The target is a bacterial fluoroacetyl-CoA-specific thioesterase-like domain-containing protein.

Target sequence: MLKEGMSLTLEKIVNENETAAKIASGALNVFATPILIAFMENASFELVQKELPAGETTVGISVDIKHLKANLVGDKIKCVSVLEKIDGKKLDFSVKVYHGDTLVGEGKHGRFIVNEEKFLSKLKG

Starting nanobody, numbered sequentially along the chain: QLQLVESGGGLVQAGGSMRLSCAASRNIGNYSMGWHRQAPGKQRELVAKIRFEFMEYADSVKGRFTISRDNTKNTVYLQMNSLKVEDTAVYYCAAELPVGRETYWGQGTQVTVSS

Predicted starting complex, target first:
């Protein structure tokens, strides 16, 4: 059962294919902001997916974050996602990413609960 | 059917290290792969889980255990360092698709940590 205040911590190591230079989001060989966002989104997705009935999942609908510190390939980082608010099918998360004790990024993320088959069928026409 | 076979368990002294392996019978791509353990008289509990490059750990093992995967070998690993007597359990490999919730389990491998 989903409950406000639920949290999940995920870890990752910055991969050489996850730099701004490699994904074309910038020129430097540092952890790319879009991948930081993907990490935050995945932590939020995983946090709530365990509590959803079979056939249900979530889709991302908003991201409002700041990327505060850079990371190099090989850095170990962790993301903490907290489910802050449940409003019907809309879910609001706070997300924070750390390198050791240093805050690397933070912000808000929104997701919406959908039925997988119904959602996809509407897109396919 | 996805089949999972664990190996690498055994007896180890407290403070020691051990590496478990879980060989899958086919591509583990989009599966959430995990290790669970069951100590005598206790319920099975999640130890570590990996999906793509993202890892989750139980609080009791953070900083000591590392989960990893090698998709070219269809294998998941659990590196266990700084082992404690309370880590003694049968360790099970699991594979799950996030939405479908069907879970495949291995047969388990015994890890015994002696003082």
């Amino acid at each position: 059962m989903l409950k406000e205040g639920m949290s999940l911590t995920l870890e990752k190591i910055v991969n050489e294919n996850e730099t701004a230079a490699k994904i074309a989001s910038g020129a430097l060989n540092v952890f790319a902001t879009p991948i930081l966002i993907a990490f935050m989104e995945n932590a939020s997705f995983e946090l709530v997916q365990k509590e959803l009935p079979a056939g249900e999942t979530t889709v991302g609908i908003s991201v409002d974050i700041k990327h505060l510190k850079a990371n190099l390939v090989g850095d170990k980082i962790k993301c903490v996602s907290v489910l802050e608010k449940i409003d019907g099918k809309k879910l609001d998360f706070s997300v924070k990413v750390y390198h050791g004790d240093t805050l690397v990024g933070e912000g808000k993320h929104g997701r919406f609960i959908v039925n997988e088959e119904k959602f996809l069928s509407k897109l396919k026409g | 059917q996805l089949q999972l076979v664990e190996s690498g368990g055994g007896l180890v002294q407290a403070g020691g290290s051990m590496r478990l392996s879980c060989a899958a019978s086919r591509n583990i791509g989009n599966y959430s792969m995990g290790w669970h353990r069951q100590a005598p008289g206790k319920q099975r509990e999640l130890v570590a889980k990996i999906r793509f490059e993202f890892m989750e750990y139980a609080d009791s093992v953070k900083g000591r255990f590392t989960i990893s995967r090698d998709n070219t070998k269809n294998t998941v690993y659990l590196q266990m360092n700084s082992l404690k007597v309370e880590d003694t359990a049968v360790y099970y490999c699991a594979a799950e698709l996030p939405v479908g919730r069907e879970t495949y389990w291995g047969q388990g491998t015994q890890v015994t940590v002696s003082s």

All structures and binding outcomes here are computational predictions, and none comes from an experiment.

Q: How does Arg101Gln, in the binder's CDR3, compare with the starting design?

A: It ranks far worse. Arg101 hydrogen-bonds to the backbone of target Lys50 and Leu52, whereas the variant cannot be placed reliably on the target. Glutamine, shorter and neutral, may not reach that backbone. The starting design remains the parent, the best design so far, on which the next round builds.

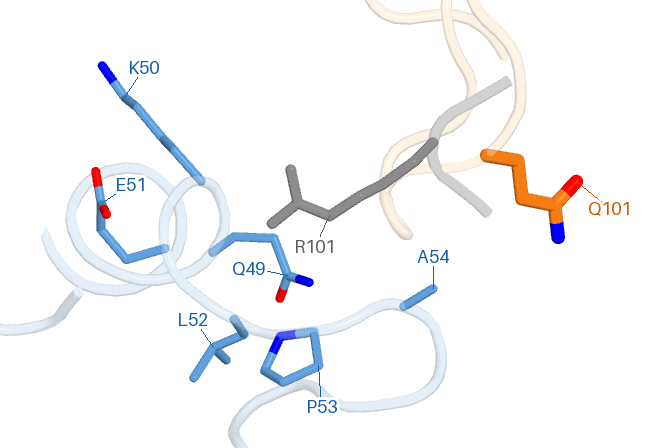
Arg101Gln overlaid on the parent's pose, with the old side chain gray, the new one orange and target residues, including Lys50 and Leu52, blue. The close-ups each come from a single predicted structure, whose polar contacts are dashed; a bond that most other predictions lack is treated as absent in the text.

Q: What does Tyr57Asn do in the binder's CDR2?

A: The design ranks far worse. Tyr57 lies against Glu11 on a target strand, and with asparagine the binding mode becomes uncertain. A small amide probably cannot replace the broad face of the ring.

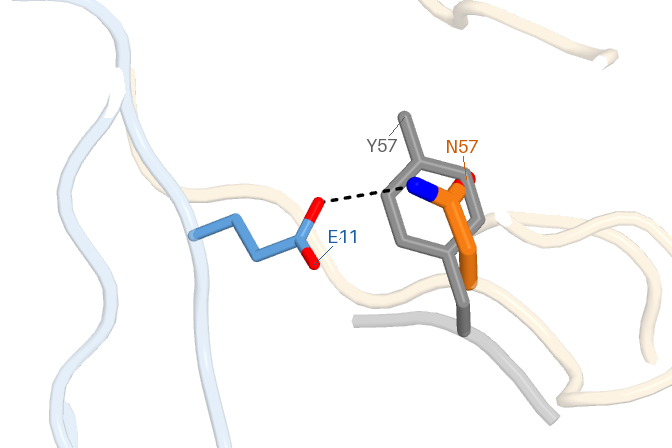
Tyr57Asn beside target Glu11.

Q: How does Tyr57Glu fare at the same position?

A: This too ranks far worse, with no dependable placement. Besides removing the ring, it would bring a negative charge near target Glu11. Since neutral asparagine also does poorly, lost packing is the likelier common cause. Tyr57 stays.

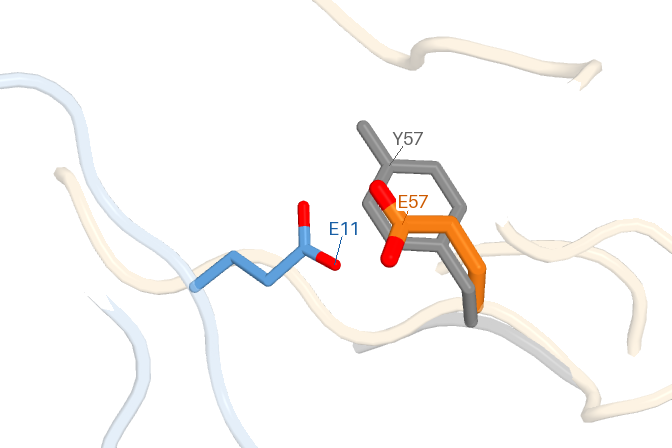
Tyr57Glu superimposed on the parent's pose, next to target Glu11.

Q: What follows from Glu56Asp in CDR2?

A: The variant ranks far worse and is dropped. Glu56 rests against target Leu8 and Leu10 and forms a salt bridge with target Lys50. Aspartate keeps the charge on a chain shorter by a methylene, yet no convincing complex emerges. It may hold that charge in a less suitable spot near the leucines.

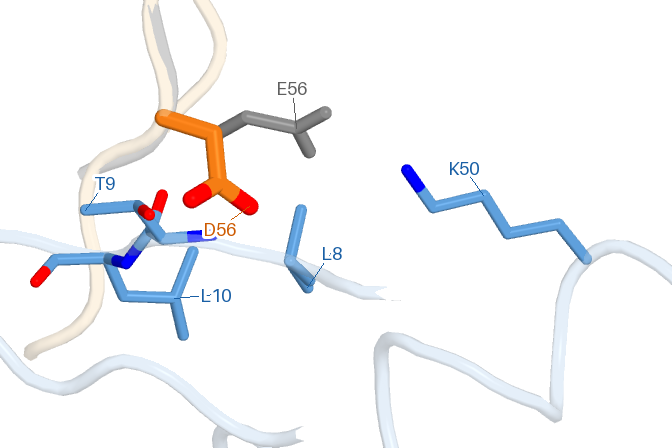
Glu56Asp overlaid on the parent's pose, with target Leu8, Leu10 and Lys50.

Q: Where does the CDR2 substitution Phe54Gln rank?

A: Far worse than the parent. Phe54 sits against target Lys12, on a strand, and Phe39 and Asn42, on a helix. Glutamine leaves the binder without a clear position, which suggests that a flexible polar chain is a poor stand-in for the ring.

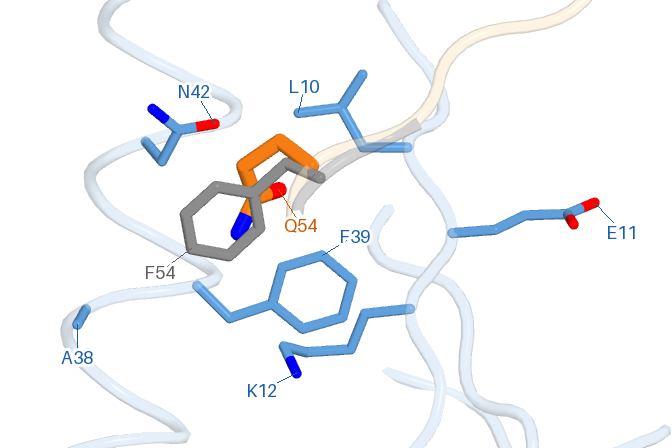
Phe54Gln laid over the parent's pose, among target Lys12, Phe39 and Asn42.

Q: What is the effect of Arg101Lys in CDR3?

A: It ranks better and becomes the parent. Lysine keeps the hydrogen bonds to the backbone of target Lys50 and Leu52 and adds packing against Ala54. Nearby, binder Val99 gains a main-chain hydrogen bond with target Gly55 and contact with Glu116. A positive charge suits the exposed carbonyls where a helix ends, and the slimmer lysine may let the loop settle closer.

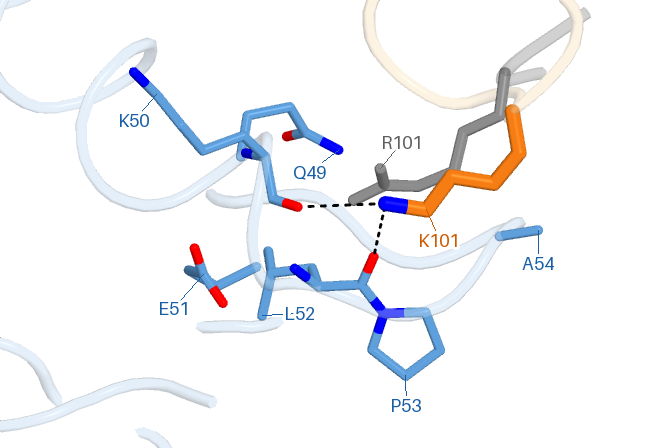
Arg101Lys with target Lys50, Leu52 and Ala54.

Q: With Lys101 in place, how does Phe54Tyr in CDR2 compare?

A: The substitution ranks better and is carried forward. Tyrosine meets target Lys12, Phe39 and Asn42, just as phenylalanine does. Elsewhere, binder Glu53 gains a salt bridge with target Lys12 and packing against Asn15, while binder Val99 loses its newly gained contacts. The hydroxyl has no evident partner, so the benefit may come from a small shift of CDR2.

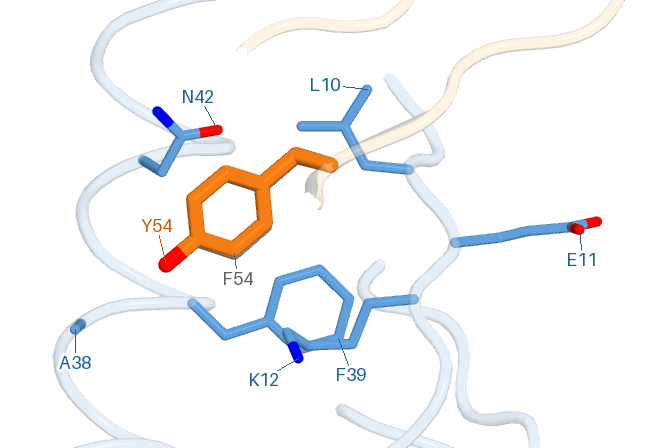
Phe54Tyr among target Lys12, Phe39 and Asn42.

Q: What happens when this position changes again, through Tyr54His?

A: The result ranks far worse. Tyrosine's packing against target Lys12, Phe39 and Asn42 gives way to an uncertain arrangement. Histidine is aromatic, but may be too small and polar for this patch.

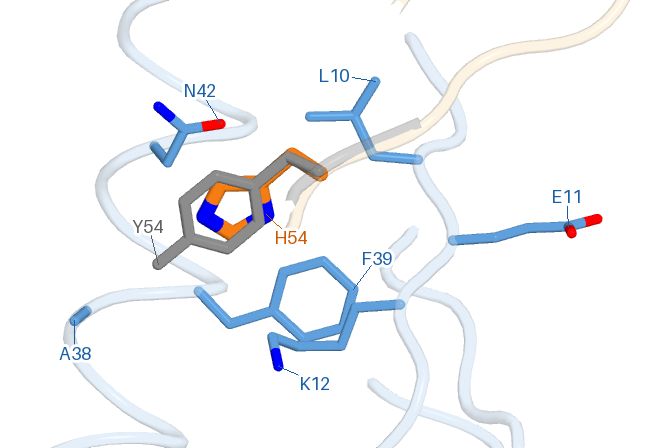
Tyr54His overlaid on the parent's pose, with target Lys12, Phe39 and Asn42.

Q: And how does Tyr54Leu do?

A: It also ranks far worse. Leucine still reaches target Lys12, Phe39 and Asn42 and even adds Leu10, so the contacts alone do not explain the drop. Taken together, the variants suggest that position 54 needs a large, flat, mostly nonpolar ring. Tyr54 is retained.

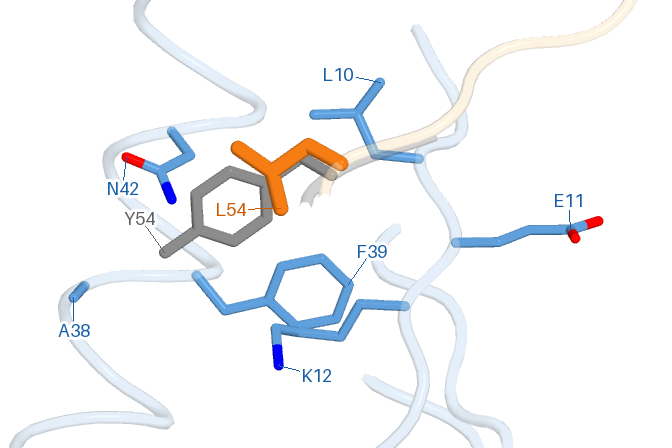
Tyr54Leu with target Leu10, Lys12, Phe39 and Asn42.

Q: What comes of Pro98Ala in CDR3?

A: Alanine ranks far worse, so proline stays. In this parent, Pro98 leans on Phe45 of the target helix, and its backbone hydrogen-bonds to target Gln49. Alanine keeps the packing but loses the bond. Proline's rigid ring may hold CDR3 in a shape that fits the helix.

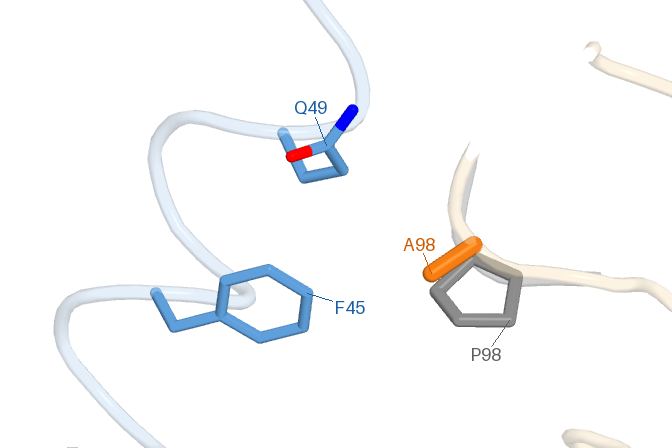
Pro98Ala beside target Phe45 and Gln49.

Q: How does the design respond to Met55His in CDR2?

A: It ranks far worse. The main chain of Met55 hydrogen-bonds to that of target Glu11, and the residue also lies along target Lys12. With histidine there is no trustworthy fit. A stiff polar ring might disturb a backbone pairing that flexible methionine allows.

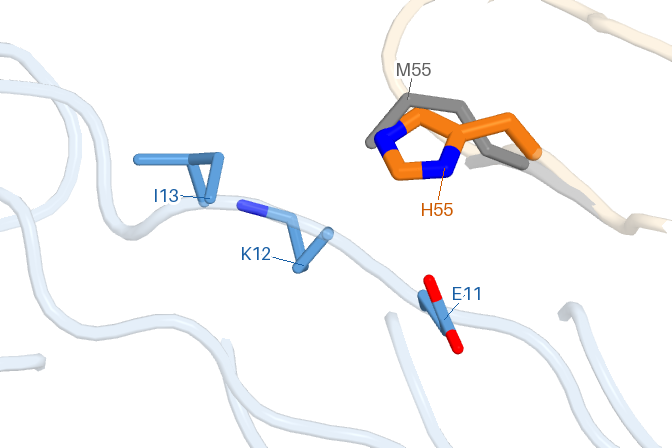
Met55His near target Glu11, Lys12 and Ile13.

Q: Where does Glu53Gly, also in CDR2, leave the design?

A: Ranked far worse, with its placement in doubt. In the parent, Glu53 forms a salt bridge with target Lys12 and both touches and hydrogen-bonds to target Asn15. These contacts appear to outweigh the like charge of nearby target Glu18, although glycine could also do harm by loosening the loop.

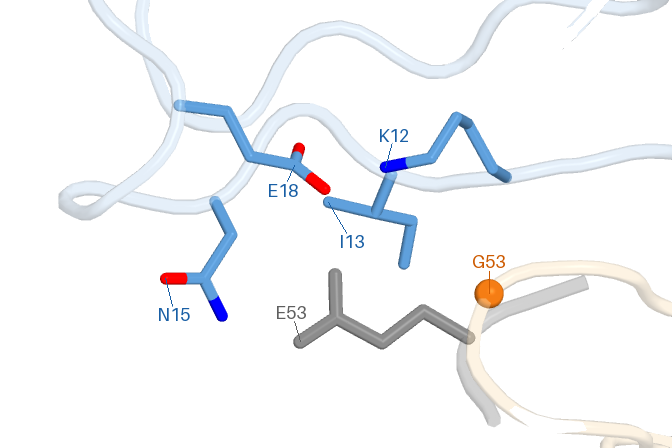
Glu53Gly superimposed on the parent's pose, with target Lys12, Asn15 and Glu18.

Q: What does Gly29Asp do in CDR1?

A: The ranking is about the same, and the parent is kept. Neither residue makes a lasting contact with the target, which probably explains why the added charge is tolerated.

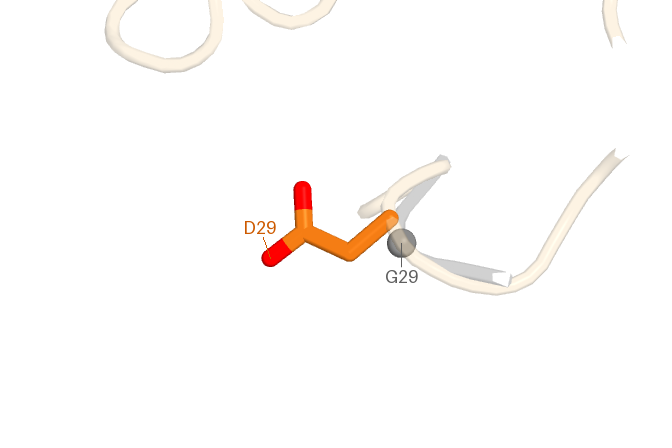
Gly29Asp, with no target residue close enough to be drawn.

Q: How does Glu56Ser in CDR2 fare?

A: It ranks roughly level with the parent and is not adopted. Serine only grazes target Thr9 and Leu10, giving up glutamate's packing against Leu8 and Leu10 and its salt bridge with Lys50. Those contacts therefore seem dispensable. The earlier aspartate result more likely reflects a cost of aspartate itself, perhaps a misplaced charge, than a lost salt bridge.

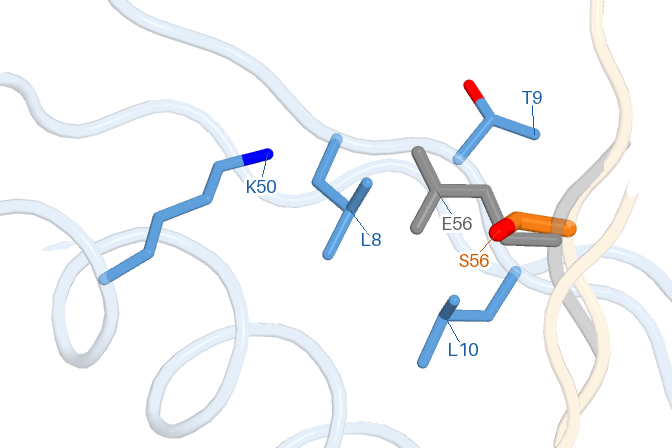
Glu56Ser with target Leu8, Thr9, Leu10 and Lys50.

Q: What is the outcome of Arg51Tyr in CDR2?

A: This variant ranks far worse. Arg51 pairs with the opposite charge of Glu46 on the target helix, and tyrosine yields no well-defined complex. The lost salt bridge is a plausible cause, though the ring's bulk may contribute.

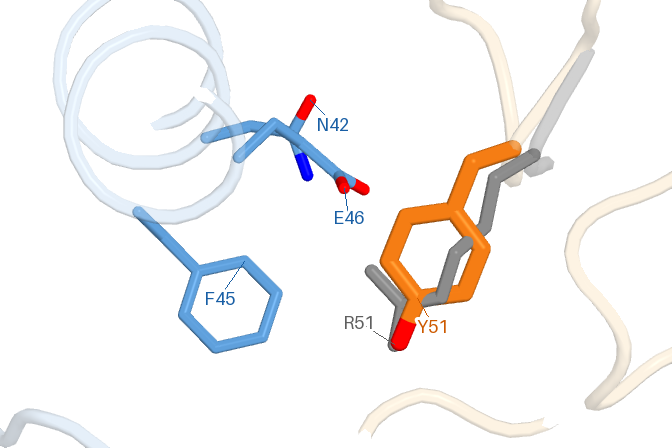
Arg51Tyr laid over the parent's pose, with target Asn42, Phe45 and Glu46.

Q: How does Val99Asn in CDR3 compare with the parent?

A: It ranks worse, and valine is kept. Val99 nestles against Gly55 in a target loop, while asparagine merely brushes target Gln49 and Glu116. A compact nonpolar group probably covers the backbone at that glycine better than an amide that prefers water.

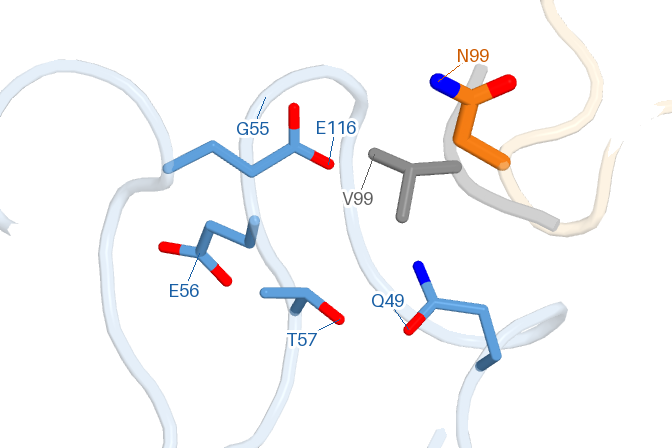
Val99Asn near target Gln49, Gly55 and Glu116.

Q: What follows from Gly100Ser at the neighboring CDR3 position?

A: The design ranks far better and becomes the parent. Gly100 has no consistent target contact, and serine only skims target Ala54. However, binder Val99 regains its main-chain hydrogen bond with target Gly55 and its packing against Glu116, while binder Glu53 stops packing against target Asn15. The gain is probably indirect: serine is less flexible than glycine and may steady the loop.

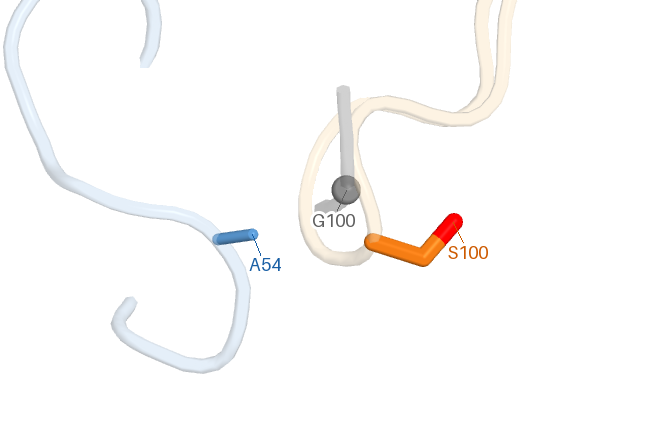
Gly100Ser beside target Ala54.

Q: With Ser100 in place, what does Pro98Tyr do in CDR3?

A: It ranks far worse. Tyrosine keeps proline's backbone hydrogen bond to target Gln49, presses against Phe45, Glu46 and Gln49, and hydrogen-bonds to Glu46. Meanwhile, binder Met55 loses its packing against target Lys12. Extra contacts need not improve a design: both alanine and tyrosine may fall short because they lack proline's restraint on the loop.

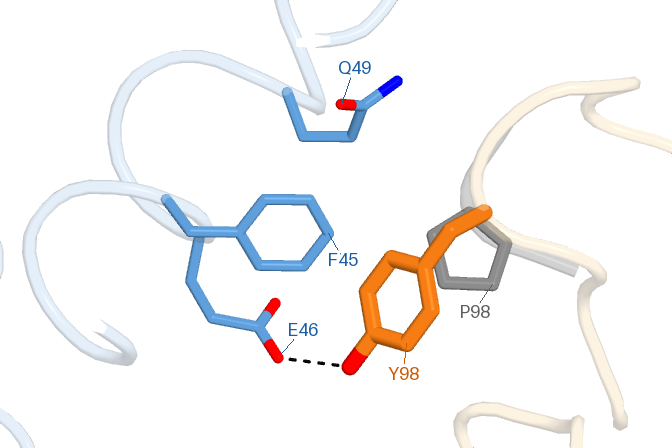
Pro98Tyr with target Phe45, Glu46 and Gln49.

The best design overall is Phe54Tyr/Gly100Ser/Arg101Lys. It ranks far better than the start, and its interface is predicted with confidence.

Final sequence: QLQLVESGGGLVQAGGSMRLSCAASRNIGNYSMGWHRQAPGKQRELVAKIRFEYMEYADSVKGRFTISRDNTKNTVYLQMNSLKVEDTAVYYCAAELPVSKETYWGQGTQVTVSS

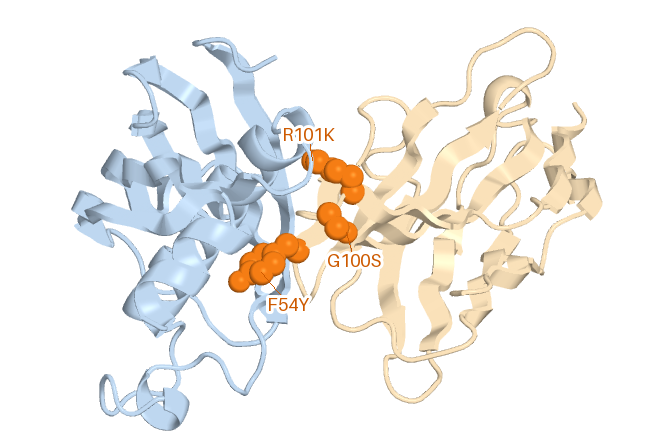
The whole final complex, with the target pale blue, the binder pale orange and the side chains of Phe54Tyr/Gly100Ser/Arg101Lys as orange spheres.

The predictions favor a binder that holds this target through CDR2 and CDR3. In CDR2, they favor a large aromatic at 54, tyrosine ahead of phenylalanine, against target Lys12, Phe39 and Asn42. Complementary charges flank it, with binder Arg51 facing target Glu46 and binder Glu53 facing target Lys12. Binder Met55 and Tyr57 supply backbone pairing and ring packing at target Glu11. Position 56 accepts glutamate or serine.

In CDR3, the favored residues are rigid Pro98, compact nonpolar Val99, serine over glycine at 100, and a positive side chain at 101, preferably lysine. Backbone hydrogen bonds feature throughout: in the final design, binder Pro98 bonds to target Gln49, Val99 to target Gly55, and Lys101 to the main chain of target Gln49 and Leu52.

On the binder, the predictions argue against smaller or nonaromatic residues at 54 and 57, removing the charges at 51, 53 or 101, histidine at 55, aspartate at 56, asparagine at 99, and replacing Pro98, even with a side chain that touches more of the target.